Variants of a minibinder against Lacticaseibacillus HU

The target is the DNA-binding protein HU from Lacticaseibacillus.

Target sequence: MVNKKSSSGAVVNQKEFVHRIQLSAKEAGVRLPATTVNLLVNLYHLEIASALENREKVKLMKFGNFEVRKRAARKGRNLRTGQEVKVPAKEVPVFTAGLSLKDAVNFSKQSTKSL

Starting sequence of the 94-residue minibinder: DTEDPELARELAAALDEFSGESRSAFVARLSSLLADDDESVDPELDSAASFVVRLMPELFEGIRSRNSYSPSLRRMANRAILEFVRIFLAGLDQ

A model of the two together, with the target as the first chain:
Amino acid sequence: MVNKKSSSGAVVNQKEFVHRIQLSAKEAGVRLPATTVNLLVNLYHLEIASALENREKVKLMKFGNFEVRKRAARKGRNLRTGQEVKVPAKEVPVFTAGLSLKDAVNFSKQSTKSL
Amino acid sequence: DTEDPELARELAAALDEFSGESRSAFVARLSSLLADDDESVDPELDSAASFVVRLMPELFEGIRSRNSYSPSLRRMANRAILEFVRIFLAGLDQ
């Protein structure tokens, strides 16, 4: 008897992500209501956004870093017309993955030849 | 103080007395507002979040006022508070 249910094969939405955190916490002996987990996820996002608004770097050990990077104003070309345009200076939020995260996404491809 | 069902009853009772809106109507309204990404709903979200914060300042005031003065951060804070309240109140119907 094979009966599998999946909410999405390609996408993990926030409801499913919260559920996974709740289950992982339970396996570690920590019981949290789904409402509490969902709030913490939203506060996690809010605190990252708040730190970046203040131009602080958020360094999450072994996972990655969030920071704001600057791009200087310069002149470019409209690709459709070839005409010169002004490209204004802007600041962008950037996430830089740490080694553990980079290794995780490449593990199965790297091990296709293993014993 | 340690029981989520008692907190939910207090919130529901205050809703009933203060706004005249039933718990289920409030939950439905929050669900509709939170599903809409358009900025046109931001005043309604801010009003609802302000109501909830006034009701339970110890729980929610810090979320809204901690270094969150930009419209973007206030929008994020309001949605975080209201999503928590929506789910919490909806859980009482189970």

All structures and binding effects here are computed predictions, not experimental measurements.

The first trial tests the binder mutation F84Y, and the predicted effect on binding is neutral. In helix 5 of the binder, F84 rests against target residues T35 and L39, and tyrosine does the same. The ring is preserved, and the added hydroxyl appears to bring neither benefit nor cost. The starting design remains the current lead.

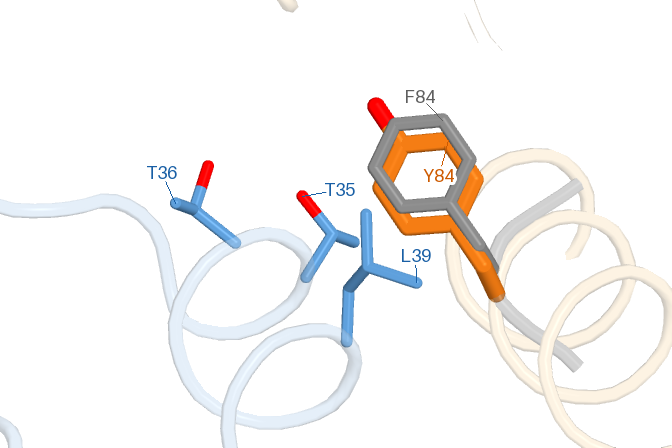
F84Y is shown beside target T35, T36 and L39, with the old side chain in gray, the new one in orange and the target residues in blue. In every panel, a dashed line is a polar contact in that particular model; some don't hold up in repeat predictions, and the text doesn't count them.

After A80Q+F84S, the binder is expected to lose affinity relative to the current lead. Binder A80 lies against target N42, one helical turn from the contact of F84 with target T35 and L39. The variant cannot be placed reliably on the target, so its contacts are unknown. Crowding by glutamine or loss of the ring could be responsible, and neither mutation is kept.

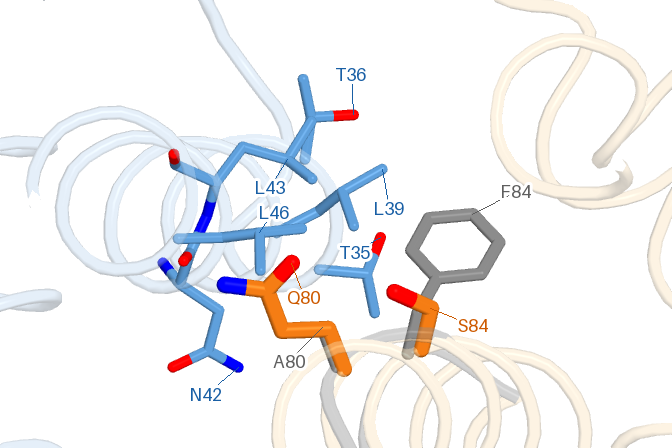
A80Q+F84S is overlaid on the earlier design's pose, with target T35, T36, L39, N42, L43 and L46.

D4E+R66E is worth a look, because it is predicted to impair binding. Binder D4 sits in a loop without a steady target contact, whereas R66, in helix 4, forms a salt bridge with target E47. No dependable complex emerges for the variant. The charge reversal is the likelier cause, since it would set one carboxylate against another, although the trial does not isolate it. Both mutations are dropped.

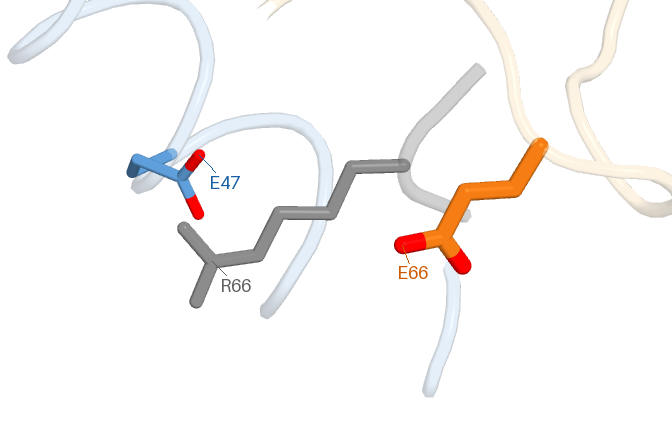
R66E is shown with target E47.

What F84L produces in the model is weaker binding. Leucine is still hydrophobic, but the arrangement in which F84 meets target T35 and L39 gives way to an uncertain placement. Since tyrosine is tolerated here, the site probably needs the reach and flat face of an aromatic ring. The binder keeps F84.

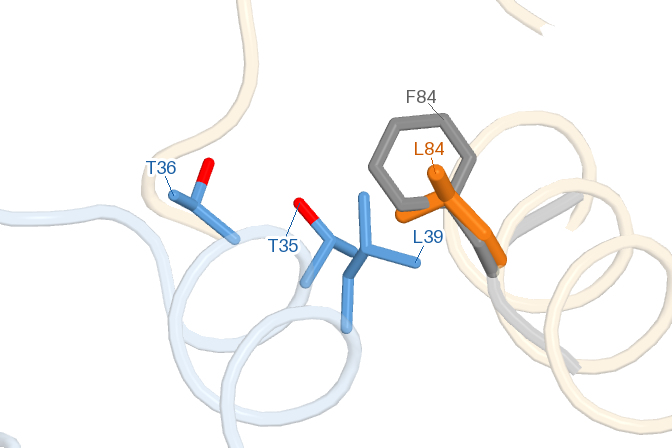
F84L is overlaid on the earlier design's pose, with target T35, T36 and L39.

L73K is evaluated next, and the computed verdict is unfavorable. L73, in binder helix 5, nestles against A49, S50 and E53 on a target helix. Lysine might seem a partner for that glutamate, but the variant has no well-defined bound position. A plausible reading is that this patch needs nonpolar cover and that partly burying a charge costs too much. The mutation is set aside.

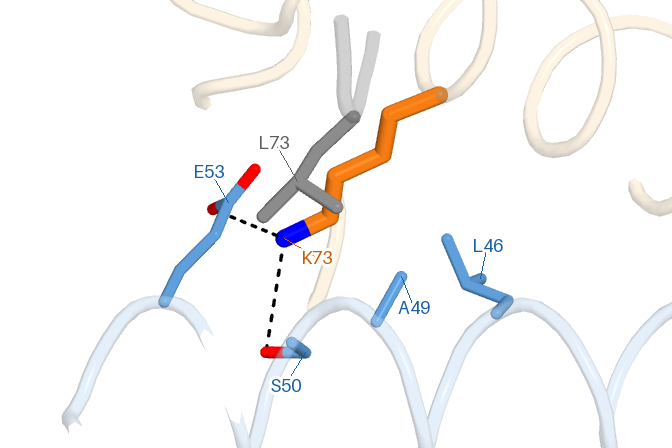
L73K is shown with target L46, A49, S50 and E53.

With L73N, the binder shows a predicted loss of affinity against the current lead. Asparagine is close to leucine in shape but polar, and the model cannot say where this variant sits. Both replacements suggest that the surface at target A49, S50 and E53 prefers a hydrophobic partner, so L73 stays.

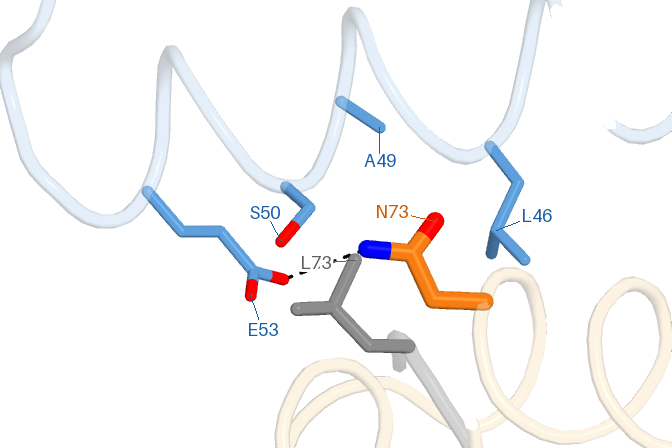
L73N is shown with target L46, A49, S50 and E53.

M76Q+A80S merits attention because it weakens modelled binding. In binder helix 5, M76 contacts target H45, L46 and A49, while A80 meets target N42. Both mutations make this face more polar, and no trustworthy bound structure results. Losing methionine's flexible, nonpolar contact may be the cost, but this trial alone cannot separate the two changes. The current lead is unchanged.

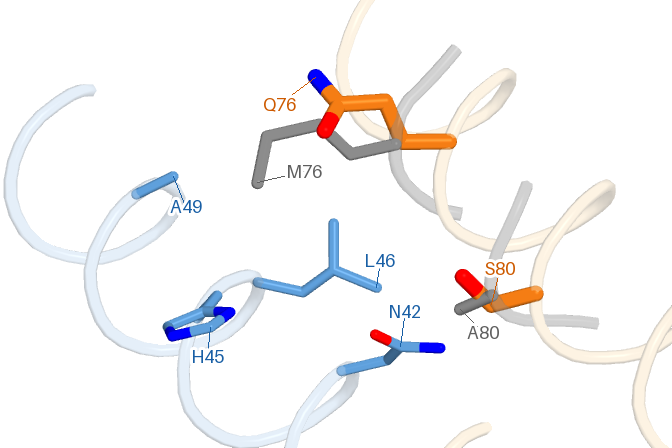
M76Q+A80S is shown with target N42, H45, L46 and A49.

What N67F yields is tighter predicted binding. In binder helix 4, N67 only grazes target S50, whereas phenylalanine lies across target L46, E47 and S50. The ring probably fills space that the small amide leaves open, covering the leucine and the aliphatic part of the glutamate. Nearby, binder Y69 gains a hydrogen bond to target S50 and binder A77 comes against target L46, while binder M76 loses touch with target H45. This variant becomes the current lead.

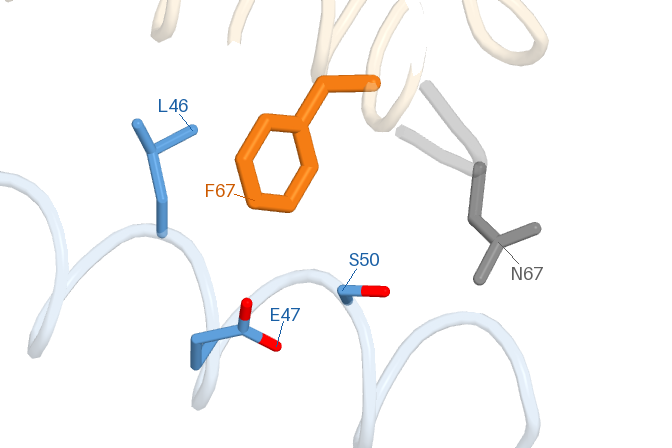
N67F is shown with target L46, E47 and S50, with the old binder overlaid on the new pose.

F67V+Y69S is assessed against this new lead, and the prediction is strongly unfavorable. It removes both the ring that covers target L46, E47 and S50 and the loop tyrosine that hydrogen-bonds to target S50. The variant's placement is unresolved. The shorter side chains probably cannot span the same distances, though the share of each in the loss is unknown. The binder retains F67 and Y69.

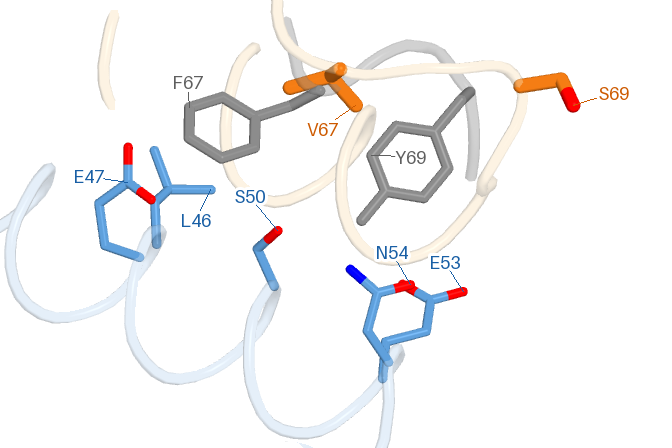
F67V+Y69S is overlaid on the earlier design's pose, with target L46, E47, S50, E53 and N54.

After P43A, the binder is expected to roughly match the current lead in affinity. Position 43 lies in binder helix 3, where neither proline nor alanine makes a lasting target contact. Alanine generally suits a helix better, but that brings no evident advantage here, and the mutation is not carried forward.

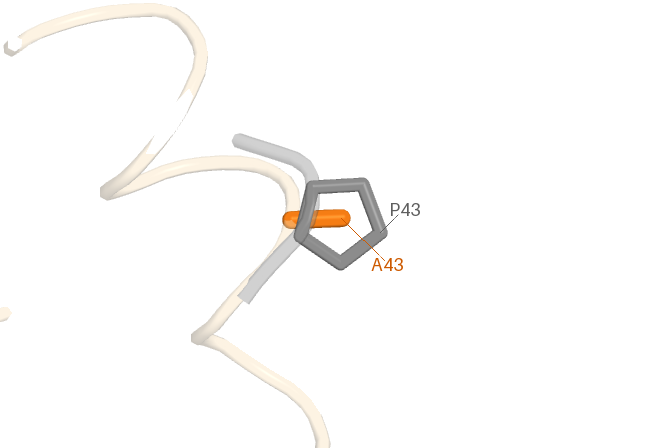
P43A is shown with no target residue near enough to be drawn.

F88N is worth examining, because it improves computed binding. In binder helix 5, both phenylalanine and asparagine sit against target T35, so the contacts alone do not explain the gain. Threonine is small and bears a hydroxyl, and a compact amide may suit it better than a large hydrophobic ring. F88N joins N67F in the current lead.

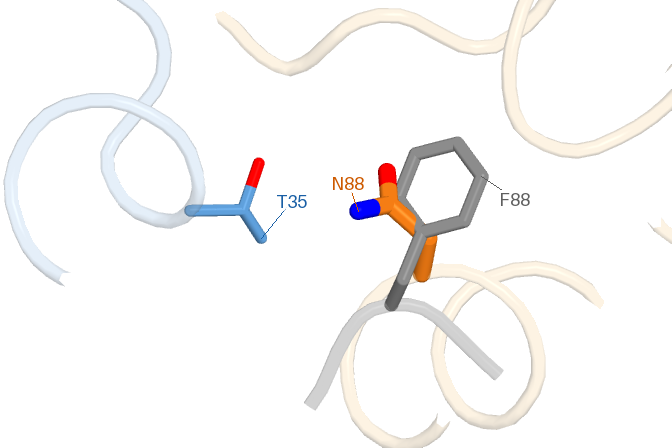
F88N is shown with target T35.

What I87D brings is stronger predicted binding. I87, also in binder helix 5, presses against target T35, whereas aspartate only brushes target T35 and N38. Binder I63 also loses a contact with target L39. This reduced packing does not account for the result, although a polar side chain may be more comfortable beside threonine and asparagine. I87D is added to the current lead.

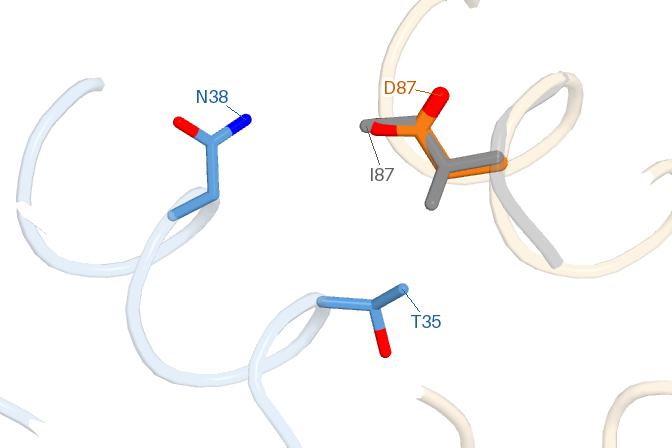
I87D is shown with target T35 and N38.

S70K is tested for its effect on binding, and the computed call is neutral. The binder's loop serine hydrogen-bonds to target E53, while lysine lies along that glutamate and forms a salt bridge with it. Binder Y69 gains a contact with target E53 and a hydrogen bond to the backbone of target S50. The cost of ordering and desolvating a long, charged side chain may offset these additions. The current lead keeps S70.

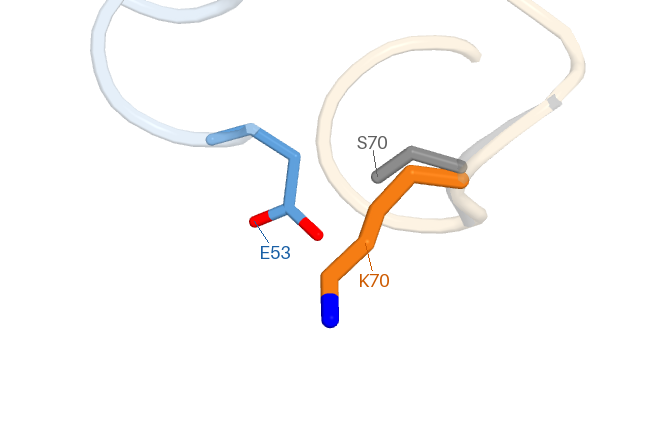
S70K is shown with target E53.

After E3Y+A80S, the binder is predicted to gain affinity over the current lead. At loop position 3, tyrosine skims target P33 and T35 much as glutamate does, and at position 80 serine keeps alanine's contact with target N42. Binder M76 loses its contact with target A49, as does binder A77 with target L46. These contacts offer no clear explanation, and neither mutation can be credited alone. Serine's acceptance here does hint that M76Q was the liability in the earlier pair, although the background differs. Both mutations enter the current lead.

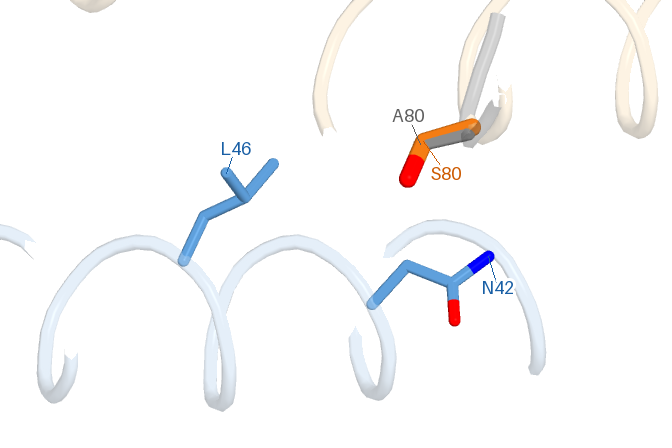
A80S is shown with target N42 and L46.

D4I deserves a look, because it leaves modelled binding about where it was. In the current lead, loop residue D4 lightly touches target P33 and T35. Isoleucine settles against target P33, a reasonable nonpolar pairing, and binder M76 regains its contact with target A49. The added packing seems to be worth little, and the mutation is not adopted.

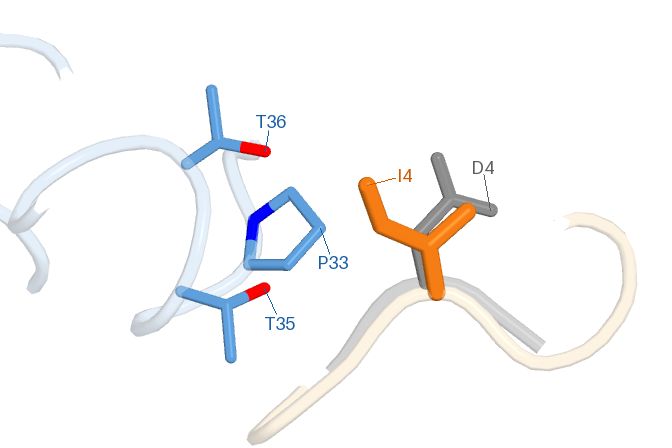
D4I is shown with target P33, T35 and T36.

What D1G+A13E produces is essentially unaltered predicted binding. Whether aspartate or glycine, binder residue 1 uses its backbone to hydrogen-bond to target Q22 and to the backbone of target A34, which probably makes its side chain dispensable. Position 13, in binder helix 1, has no steady target contact before or after. Neither mutation is kept.

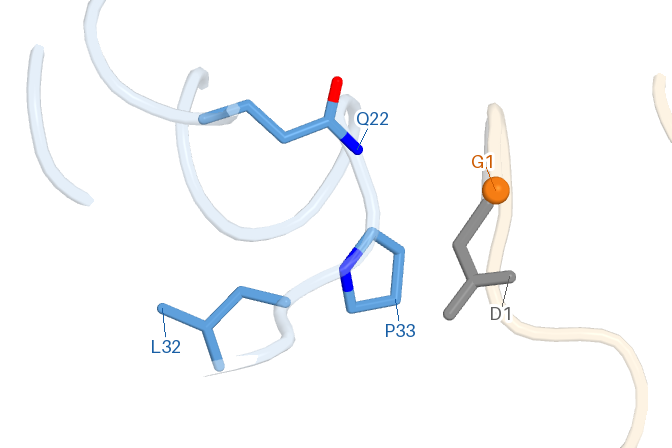
D1G is shown with target Q22, L32 and P33.

The best design of the series carries E3Y+N67F+A80S+I87D+F88N. It is predicted to bind far better than the starting design, and its interface is modelled with confidence.

Final sequence: DTYDPELARELAAALDEFSGESRSAFVARLSSLLADDDESVDPELDSAASFVVRLMPELFEGIRSRFSYSPSLRRMANRSILEFVRDNLAGLDQ

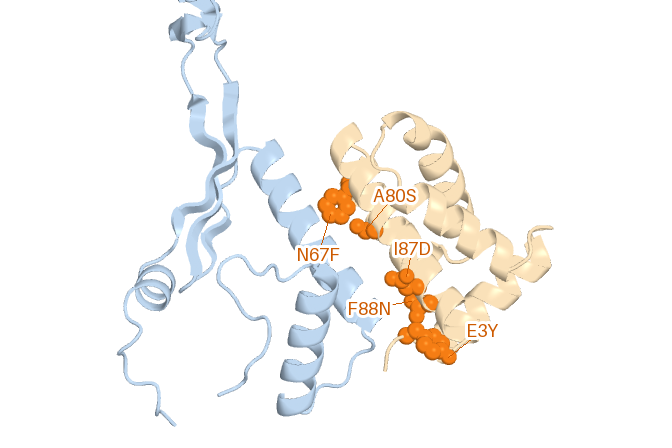
The whole final complex is shown with the target in pale blue, the binder in pale orange and the side chains that differ from the start as orange spheres.

The predictions favor a binder that lays hydrophobic side chains along the target's helical surface from T35 to N54. Binder F67 covers target L46, E47 and S50, while binder I63 meets target L43, L73 meets target A49 and S50, and M76 meets target L46. Binder position 84 is best served by an aromatic ring, either phenylalanine or tyrosine, against target T35 and L39.

Polar contacts surround this core. Binder R66 forms a salt bridge with target E47, and hydrogen bonds run from binder Y69 to target S50 and N54, from S70 to target E53, and from E83 to target N38 and N42. Near target T35, the predictions prefer binder D87 and N88 to larger hydrophobic residues, and N88 hydrogen-bonds to that threonine in the final model. A small residue, alanine or serine, fits binder position 80 opposite target N42. The binder's first two residues hold target Q22, A34 and T35 through backbone hydrogen bonds.

The predictions argue against lysine or asparagine at binder position 73 and against losing the ring at 84. With less certainty, because the mutations come in pairs, they also disfavor an acidic residue at 66, a polar one at 76, and shorter side chains at 67 and 69.